Our target is a type II toxin-antitoxin system RelE/ParE family toxin from Bacteroides: MVKNISYTAEFTAEFKRLKKKYRSLEDDFLQLLKSLSENPIQGNSLPLQMRKVRMGIKSKGKGTRGGARVIIRYSIVDDILRFIYIYDKSEMGNVSTDFLSAILKEVDN

We start from this 87-residue minibinder: QEEEEKTEQEEKARLSLFKLAYRILVLDYLENNEDFTLEEFDEKYEKYVKEYPPSTEESKEKYRELLELFREEFKKLLEDKKRKKKQ

Modelled complex:
């Protein structure tokens, strides 16, 4: 059970944008939140203790394969799950580690 | 016991989504660079709460407490923005 959840500014901004595009996005994300609360160690490993998790977008009409990708970072020591970034797979194939590293350096404010 | 843990996890997930909705509202205010009133904040916030209402009476009280905290944080943002404009 994850004790603390936080969001980066970049995640929040992109989530806001995608929410306007996909009516189901909040419900889709709620399901992911439930899943990650049970198991925060899922998805594909990335550098810097990050993970890439698939999220289906119901209003897009595709399962997890064609939905969104959510980048998280889980600190086992602190039991903190951070949502680093989210992107629509249809708009973007992947994200660079350099981009994600820049986000991690801006965790404050 | 484990069924109670699932319910707690669901409520935690809903509260986490509620916090994200607040951050989105703050970003919308800052990006539009408009002078929102506290009444406009309250209206927008009520719409978010209606979409994801708390499931228990205890959660309803937690949402009210969070609303007060968010409202006070927003008041500070309004004051800070007014100070920067005046210089």
């Amino acid at each position: 059970m994850v004790k603390n959840i936080s969001y980066t500014a970049e995640f929040t901004a992109e989530f806001k944008r995608l929410k306007k595009k996909y009516r189901s996005l909040e419900d889709d994300f709620l399901q992911l939140l439930k899943s990650l609360s049970e198991n925060p160690i899922q998805g594909n490993s990335l550098p810097l203790q990050m993970r890439k998790v698939r999220m289906g977008i119901k209003s897009k009409g595709k399962g997890t394969r064609g939905g969104a990708r959510v980048i998280i970072r889980y600190s086992i020591v602190d039991d903190i799950l951070r949502f680093i970034y989210i992107y629509d797979k249809s708009e973007m194939g992947n994200v660079s580690t350099d981009f994600l590293s820049a986000i991690l350096k801006e965790v404050d404010n | 016991q484990e069924e109670e843990e699932k319910t707690e996890q669901e409520e935690k997930a809903r509260l986490s989504l509620f916090k994200l909705a607040y951050r989105i509202l703050v970003l919308d205010y800052l990006e539009n660079n408009e002078d929102f009133t506290l009444e406009e904040f309250d209206e927008k916030y009520e719409k978010y709460v209606k979409e994801y209402p708390p499931s228990t009476e205890e959660s309803k009280e937690k949402y009210r407490e969070l609303l007060e905290l968010f409202r006070e944080e927003f008041k500070k943002l309004l004051e800070d923005k007014k100070r920067k404009k005046k210089q």

Let's walk along the site. The binder's first helix lies across the target's N-terminal segment, Met1 to Tyr7, and two target helices. In the middle, the target offers a hydrophobic patch that includes Tyr7, Phe11, Phe15, Phe29, Leu30 and Leu33, flanked by its positively charged Lys16 and Lys34.

Every structure and every shift in binding here is computed by a model, not measured. Each trial modifies the best design so far, which I'll call the reference, and is compared with it.

## Trial 1: Position 12

We begin with p.Lys12Phe, at a binder lysine that hydrogen-bonds to the backbone of target Val2. Predicted affinity rises, and this becomes the reference. The ring rests against target Val2, Lys3, Ile5 and Ser37, while binder Lys19 gains contact with target Ile5. A broad nonpolar face is probably worth more here than a flexible lysine's hydrogen bond.

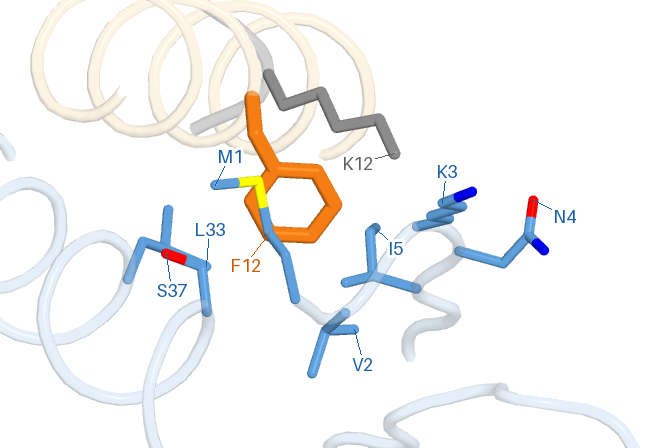
Here is p.Lys12Phe near target Val2, Lys3, Ile5 and Ser37, with the old side chain gray, the new one orange and target residues blue. Each close-up shows one of several predicted models, with close polar atoms joined by dashes; the text follows the consensus of the predictions, so the two can differ.

## Trial 2: Positions 13 and 28

Next come p.Ala13Arg and p.Asp28Glu. The alanine sits against target Leu30, Leu33 and Lys34, and the aspartate forms a salt bridge with target Lys16. Predicted affinity falls, so we keep neither.

Binder Arg13 loses target Leu30, and the salt bridges from binder positions 28 and 10 disappear. Arginine may crowd a close approach between helices, though this pair cannot separate the two effects.

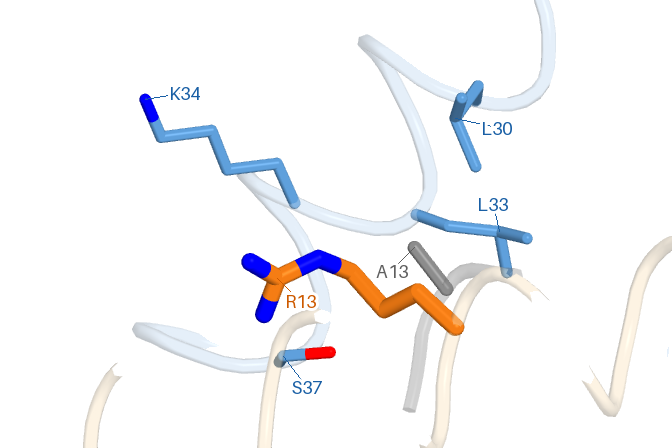
We see p.Ala13Arg beside target Leu30, Leu33 and Lys34.

## Trial 3: Position 14

Now consider p.Arg14Lys, where the arginine only grazes target Leu30. Predicted affinity rises sharply, giving us a new reference. The lysine grazes the same leucine. Elsewhere, binder Glu10 settles against target Lys34, and binder Glu51 approaches the like-charged target Asp27. These small shifts don't explain so large a gain.

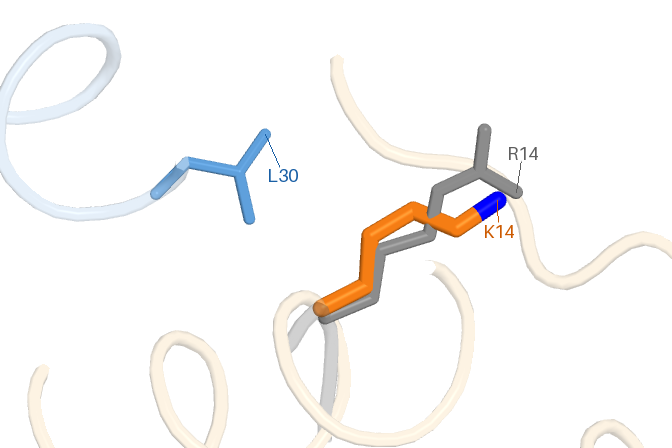
This is p.Arg14Lys next to target Leu30.

## Trial 4: Positions 17 and 52

Here p.Leu17Val accompanies p.Tyr52Met. The leucine touches target Glu26; the tyrosine, in a binder loop, touches target Leu30 and hydrogen-bonds to target Asp27. The result is a fall in predicted affinity, and the reference stands.

Both new residues reach target Leu30, but the hydrogen bond is gone. That loss could matter, as could valine's weaker preference for helices.

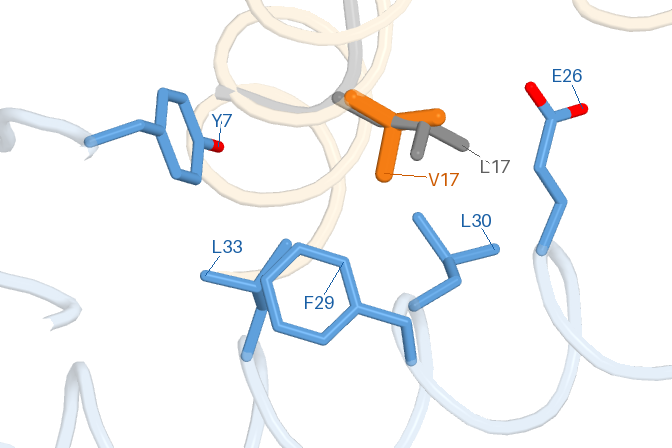
The change p.Leu17Val appears with target Glu26, Phe29 and Leu30.

## Trial 5: Position 31

The change p.Glu31Asp shortens a side chain that forms a salt bridge with target Lys16. Predicted affinity holds about steady, so glutamate stays. Aspartate makes the same bridge, suggesting that charge matters more here than reach.

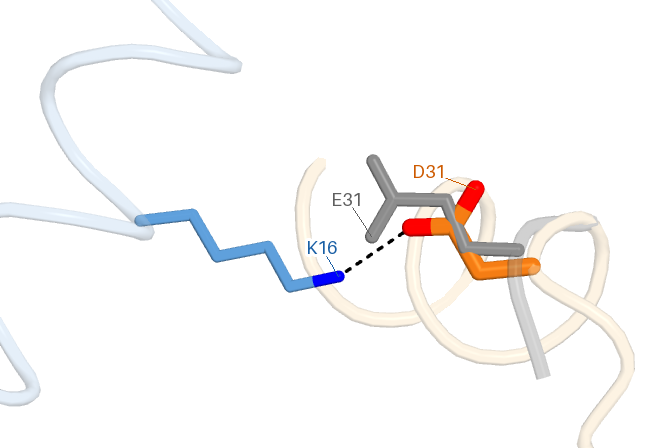
Target Lys16 is shown with p.Glu31Asp.

## Trial 6: Position 23

With p.Arg23Lys, we replace an arginine that leans on target Tyr7 and hydrogen-bonds to its backbone and to target Thr12. There is little movement in predicted affinity, and we retain arginine. Lysine still lies against the tyrosine but makes neither hydrogen bond, so those bonds may add little overall.

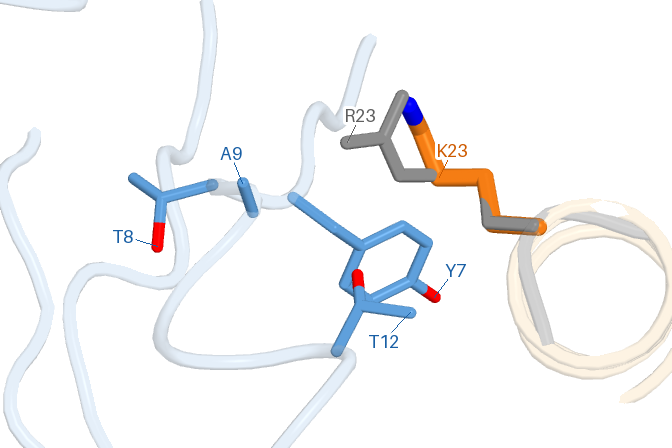
Here p.Arg23Lys faces target Tyr7 and Thr12.

## Trial 7: Positions 10 and 20

Take p.Glu10Leu together with p.Leu20Arg. The glutamate pairs with target Lys34, and the leucine nestles among target Tyr7, Phe11, Thr12, Phe15 and Phe29. Predicted affinity falls steeply, and both are dropped.

The model cannot place this binder reliably, so we have no new contacts to read. Burying a charge among aromatic rings is the likelier problem, although removing the glutamate may contribute.

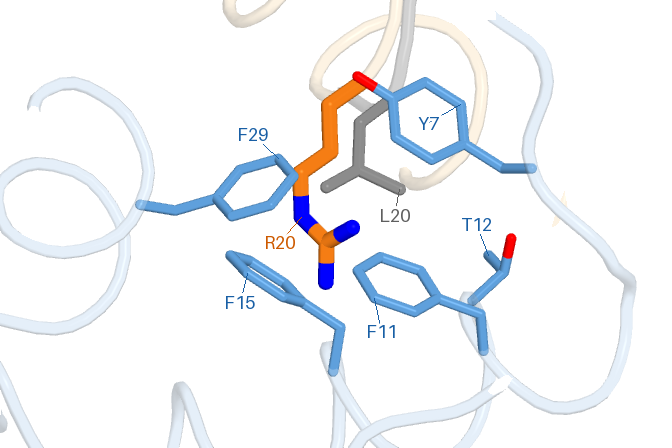
The p.Leu20Arg variant is laid onto the earlier design's pose, among target Tyr7, Phe11, Phe15 and Phe29.

## Trial 8: Position 31

What about p.Glu31Trp, which puts a large ring where glutamate pairs with target Lys16? We get a large fall in predicted affinity and keep the reference. Tryptophan finds no stable partner, and binder Ile24 loses target Phe15. The missing salt bridge is a likely cost, perhaps compounded by a shift in how the helix sits.

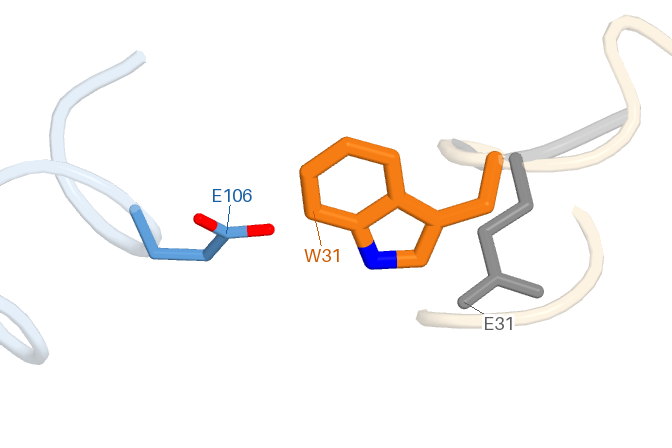
For p.Glu31Trp, the old binder is laid onto the new pose, with target Glu106 drawn.

## Trial 9: Positions 12 and 19

Now we pair p.Phe12Tyr with p.Lys19Leu. Both old residues touch target Ile5, and the phenylalanine also meets target Val2, Lys3 and Ser37. Predicted affinity falls a long way, so neither carries forward.

The tyrosine hydrogen-bonds to the target backbone from Val2 to Asn4 but leaves target Ser37, while the leucine makes no lasting contact. The new bonds may not repay the cost of stripping water from a hydroxyl, but either change could be responsible.

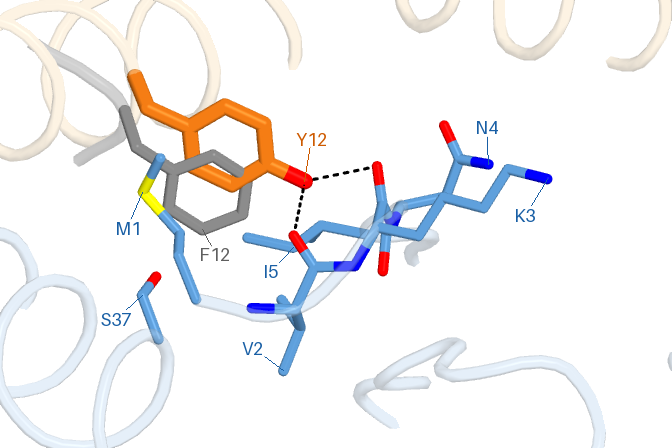
We see p.Phe12Tyr alongside target Met1 through Ile5 and Ser37.

## Trial 10: Positions 10 and 17

This trial combines p.Glu10Gln, at the salt bridge to target Lys34, with p.Leu17Phe, beside target Glu26. Together they make predicted affinity fall, and we set them aside.

Glutamine touches the lysine without a bridge. The new ring reaches target Phe15 and Phe29, yet binder residues elsewhere lose contacts with target Met1, Ile5 and Leu30. Extra bulk may be nudging the helix, though we can't separate that from the lost charge.

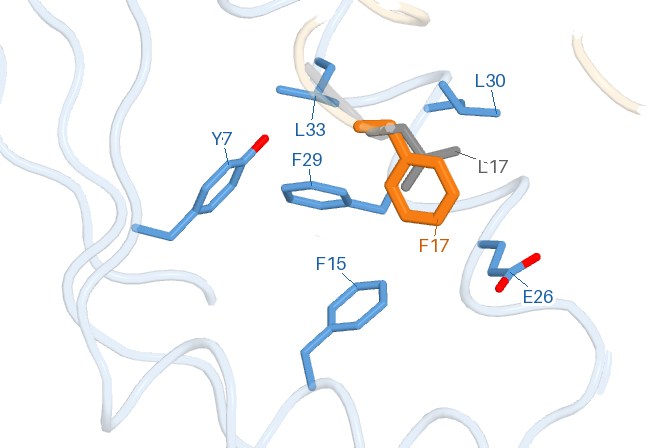
This view places p.Leu17Phe near target Phe15, Glu26 and Phe29.

## Trial 11: Positions 12 and 31

Next, p.Phe12Trp enlarges the ring lying against target Val2, Lys3, Ile5 and Ser37, while p.Glu31Asp shortens a partner of target Lys16. Predicted affinity is essentially unchanged, and the reference stays.

Tryptophan covers target Met1, Val2, Ile5, Leu33 and Ser37 and hydrogen-bonds to the valine's backbone; aspartate keeps the bridge. Apparently there is room for a bigger ring, but no further reward.

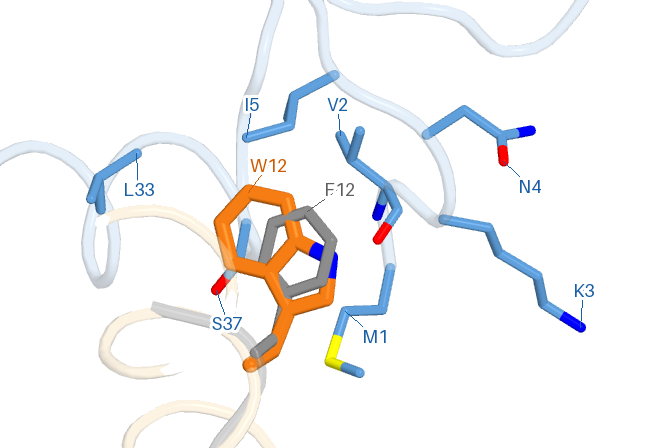
Target Met1, Val2, Ile5, Leu33 and Ser37 are drawn around p.Phe12Trp.

## Trial 12: Positions 12 and 31 again

From those same contacts, at the target's N-terminal segment and Lys16, we try p.Phe12Met with p.Glu31Asp. Predicted affinity falls, so phenylalanine and glutamate remain.

Methionine touches only target Lys3, while the salt bridge survives. Since aspartate alone is neutral, methionine is the probable cause: a flexible chain seems unable to cover this surface as a ring does.

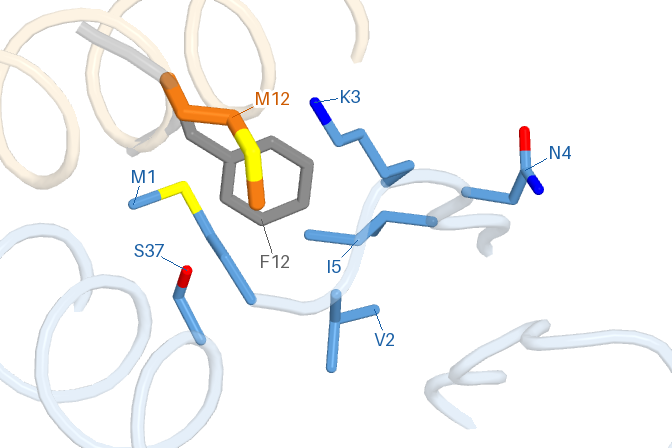
Here is p.Phe12Met with target Val2, Lys3, Ile5 and Ser37.

## Trial 13: Positions 5 and 24

Consider p.Glu5Arg with p.Ile24Val. The glutamate has no consistent contact with the target, and the isoleucine touches target Phe15 and Lys16. Predicted affinity rises, and both changes enter the reference.

The arginine finds no steady partner either, and valine keeps only the lysine contact. The contacts don't account for the gain, and we cannot credit either change alone.

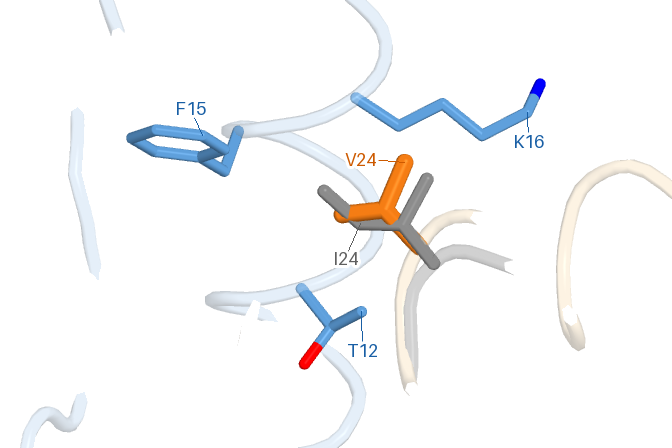
The change p.Ile24Val sits beside target Thr12, Phe15 and Lys16.

## Trial 14: Position 28

Now p.Asp28Glu comes alone, at an aspartate that currently bridges to target Lys16 and Lys20. Predicted affinity stays about level, and we keep aspartate. Glutamate touches target Lys16 but forms neither bridge, so these bridges seem dispensable. That also points toward binder Arg13 as the trouble in trial 2.

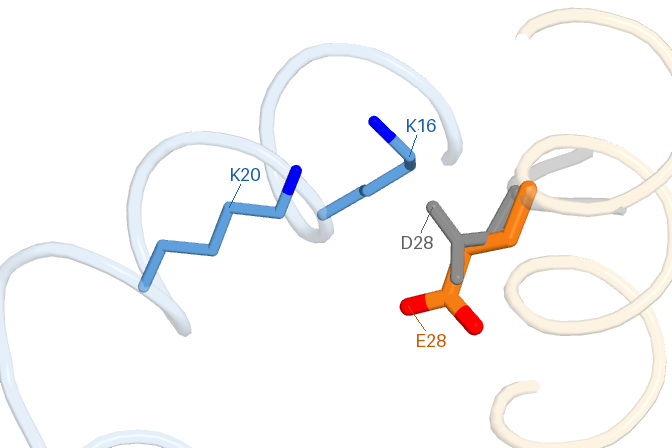
We see p.Asp28Glu with target Lys16 and Lys20.

## Trial 15: Position 13

In p.Ala13Glu, we replace the methyl group resting against target Leu33 and Lys34. Predicted affinity falls sharply, and alanine stays.

Glutamate keeps those neighbours and hydrogen-bonds to target Ser37. However, binder Phe12 loses that serine, and binder Glu10 no longer lies closely against target Lys34. With both arginine and glutamate disturbing nearby contacts, this spot probably has little room for a long, charged side chain.

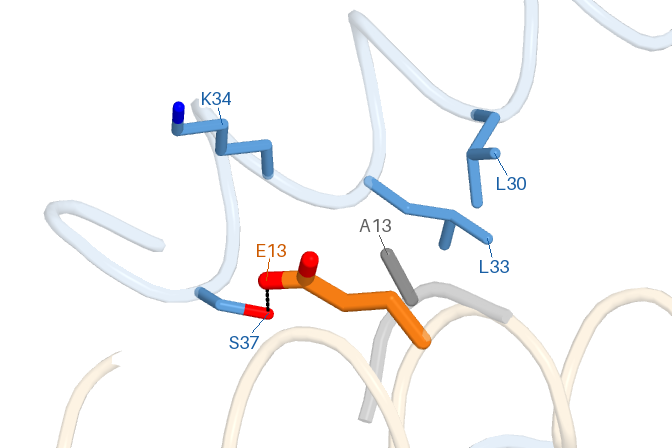
This is p.Ala13Glu among target Leu33, Lys34 and Ser37.

## Trial 16: Position 24

The change p.Val24Glu puts an acid where valine touches target Lys16. We see predicted affinity fall, so we retain valine.

Glutamate contacts target Thr12 and Lys16 and forms a salt bridge with target Lys19. Meanwhile, binder Arg23 loses its hydrogen bond to target Thr12, and binder Leu27 loses target Lys16. The new bridge may not compensate for partly burying a charge and unsettling its neighbours.

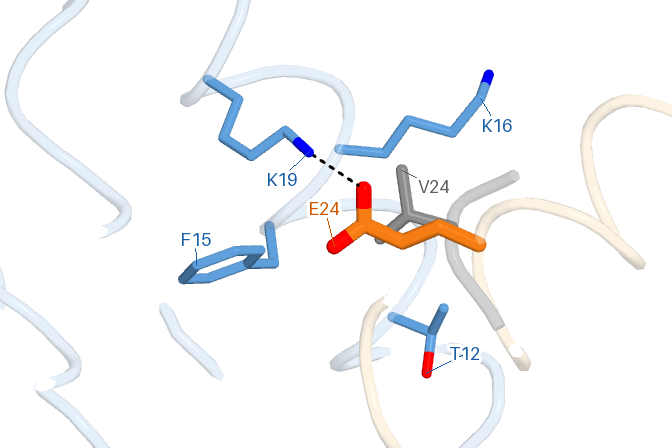
Target Thr12, Lys16 and Lys19 appear with p.Val24Glu.

## Trial 17: Positions 8 and 52

Here we make p.Glu8Asp and p.Tyr52Ala, at residues touching target Met1 and Leu30 respectively. The fall in predicted affinity is large, and neither is kept.

Aspartate still reaches the methionine, whereas alanine loses touch with the target. Removing the ring is the more plausible cause, consistent with trial 4, though neither trial isolates it.

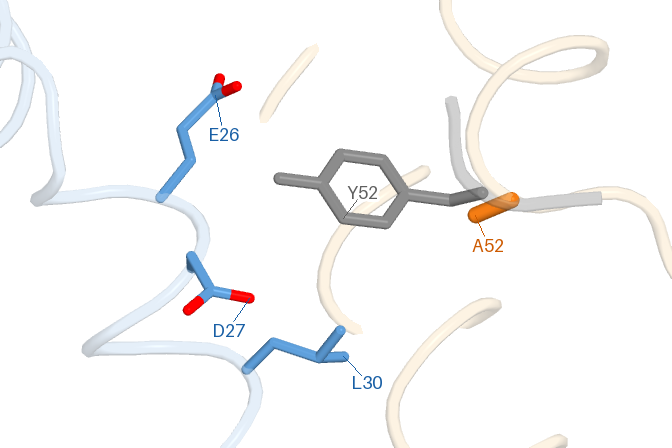
Here p.Tyr52Ala is shown with target Glu26, Asp27 and Leu30.

## Trial 18: Positions 9 and 10

Now take p.Gln9Leu and p.Glu10Lys. The glutamine brushes target Met1, Lys34, Ser37 and Glu38; the glutamate bridges to target Lys34. Predicted affinity hardly moves, leaving the reference in place.

Leucine settles against target Ser37 and Glu38, and the new lysine merely skims target Lys34. Either the bridge matters little, or the leucine offsets its loss.

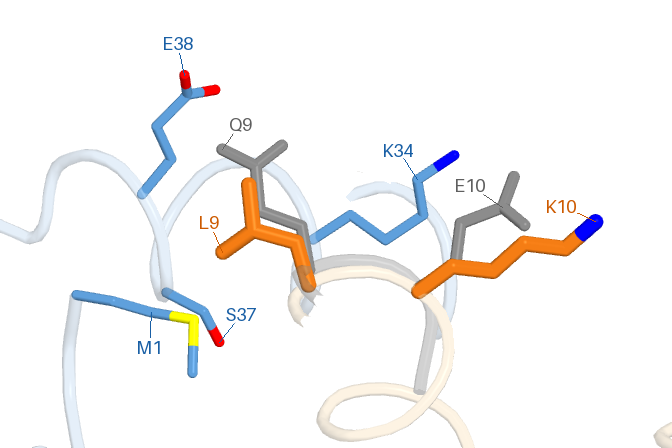
Both p.Gln9Leu and p.Glu10Lys appear with target Met1, Lys34, Ser37 and Glu38.

## Trial 19: Position 31

With p.Glu31Tyr, a polar ring replaces the glutamate paired with target Lys16. Predicted affinity falls, and glutamate stays. Like tryptophan, tyrosine makes no persistent contact. Since aspartate preserves both the bridge and predicted affinity, negative charge seems to be what counts.

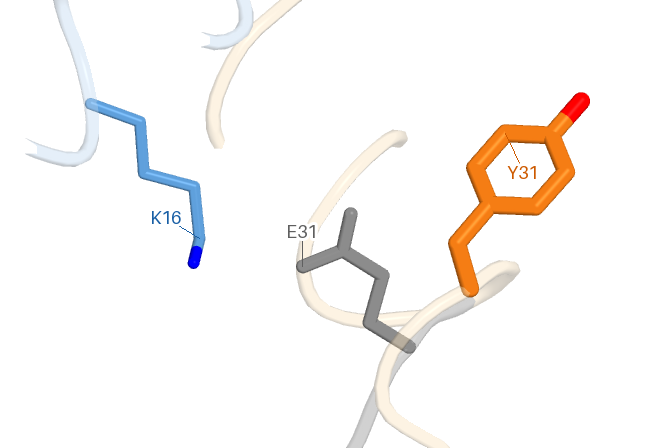
This view shows p.Glu31Tyr and target Lys16.

## What this target wants

The best design comes from trial 13 and carries p.Glu5Arg, p.Lys12Phe, p.Arg14Lys and p.Ile24Val. Its predicted affinity is far above the start's, and its interface is modelled with confidence.

Here is its sequence: QEEERKTEQEEFAKLSLFKLAYRVLVLDYLENNEDFTLEEFDEKYEKYVKEYPPSTEESKEKYRELLELFREEFKKLLEDKKRKKKQ

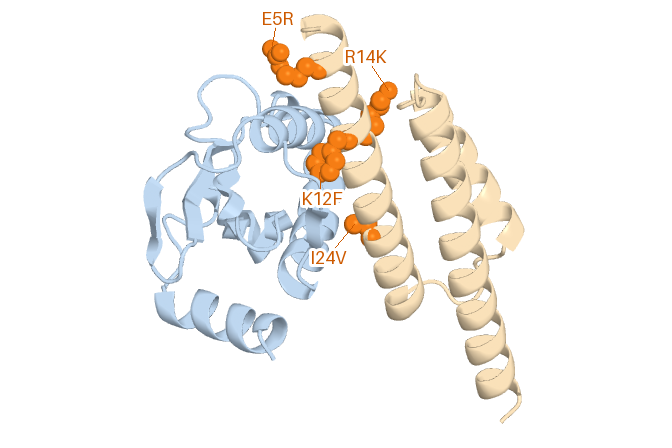
The whole final complex shows the target in pale blue and the binder in pale orange, with side chains that differ from the start as orange spheres.

So what do the predictions favor? They favor phenylalanine or tryptophan at binder position 12, over the target's N-terminal segment, a small alanine at 13 against target Leu33 and Lys34, and an acid at 31 facing target Lys16. Paired changes also support keeping binder Leu20 in the aromatic patch and binder Tyr52 against target Leu30. Lysine at binder position 14 is favored, as is arginine at 5 together with valine at 24, for reasons the contacts leave open.

The predictions tolerate conservative swaps at binder positions 23 and 28. They argue against long charged side chains at 13, glutamate at 24, aromatic rings at 31 and, probably, a charge at 20. Above all, they favor preserving the close nonpolar fit along the helix, since the variants that gain a hydrogen bond or salt bridge while disturbing it lose predicted affinity.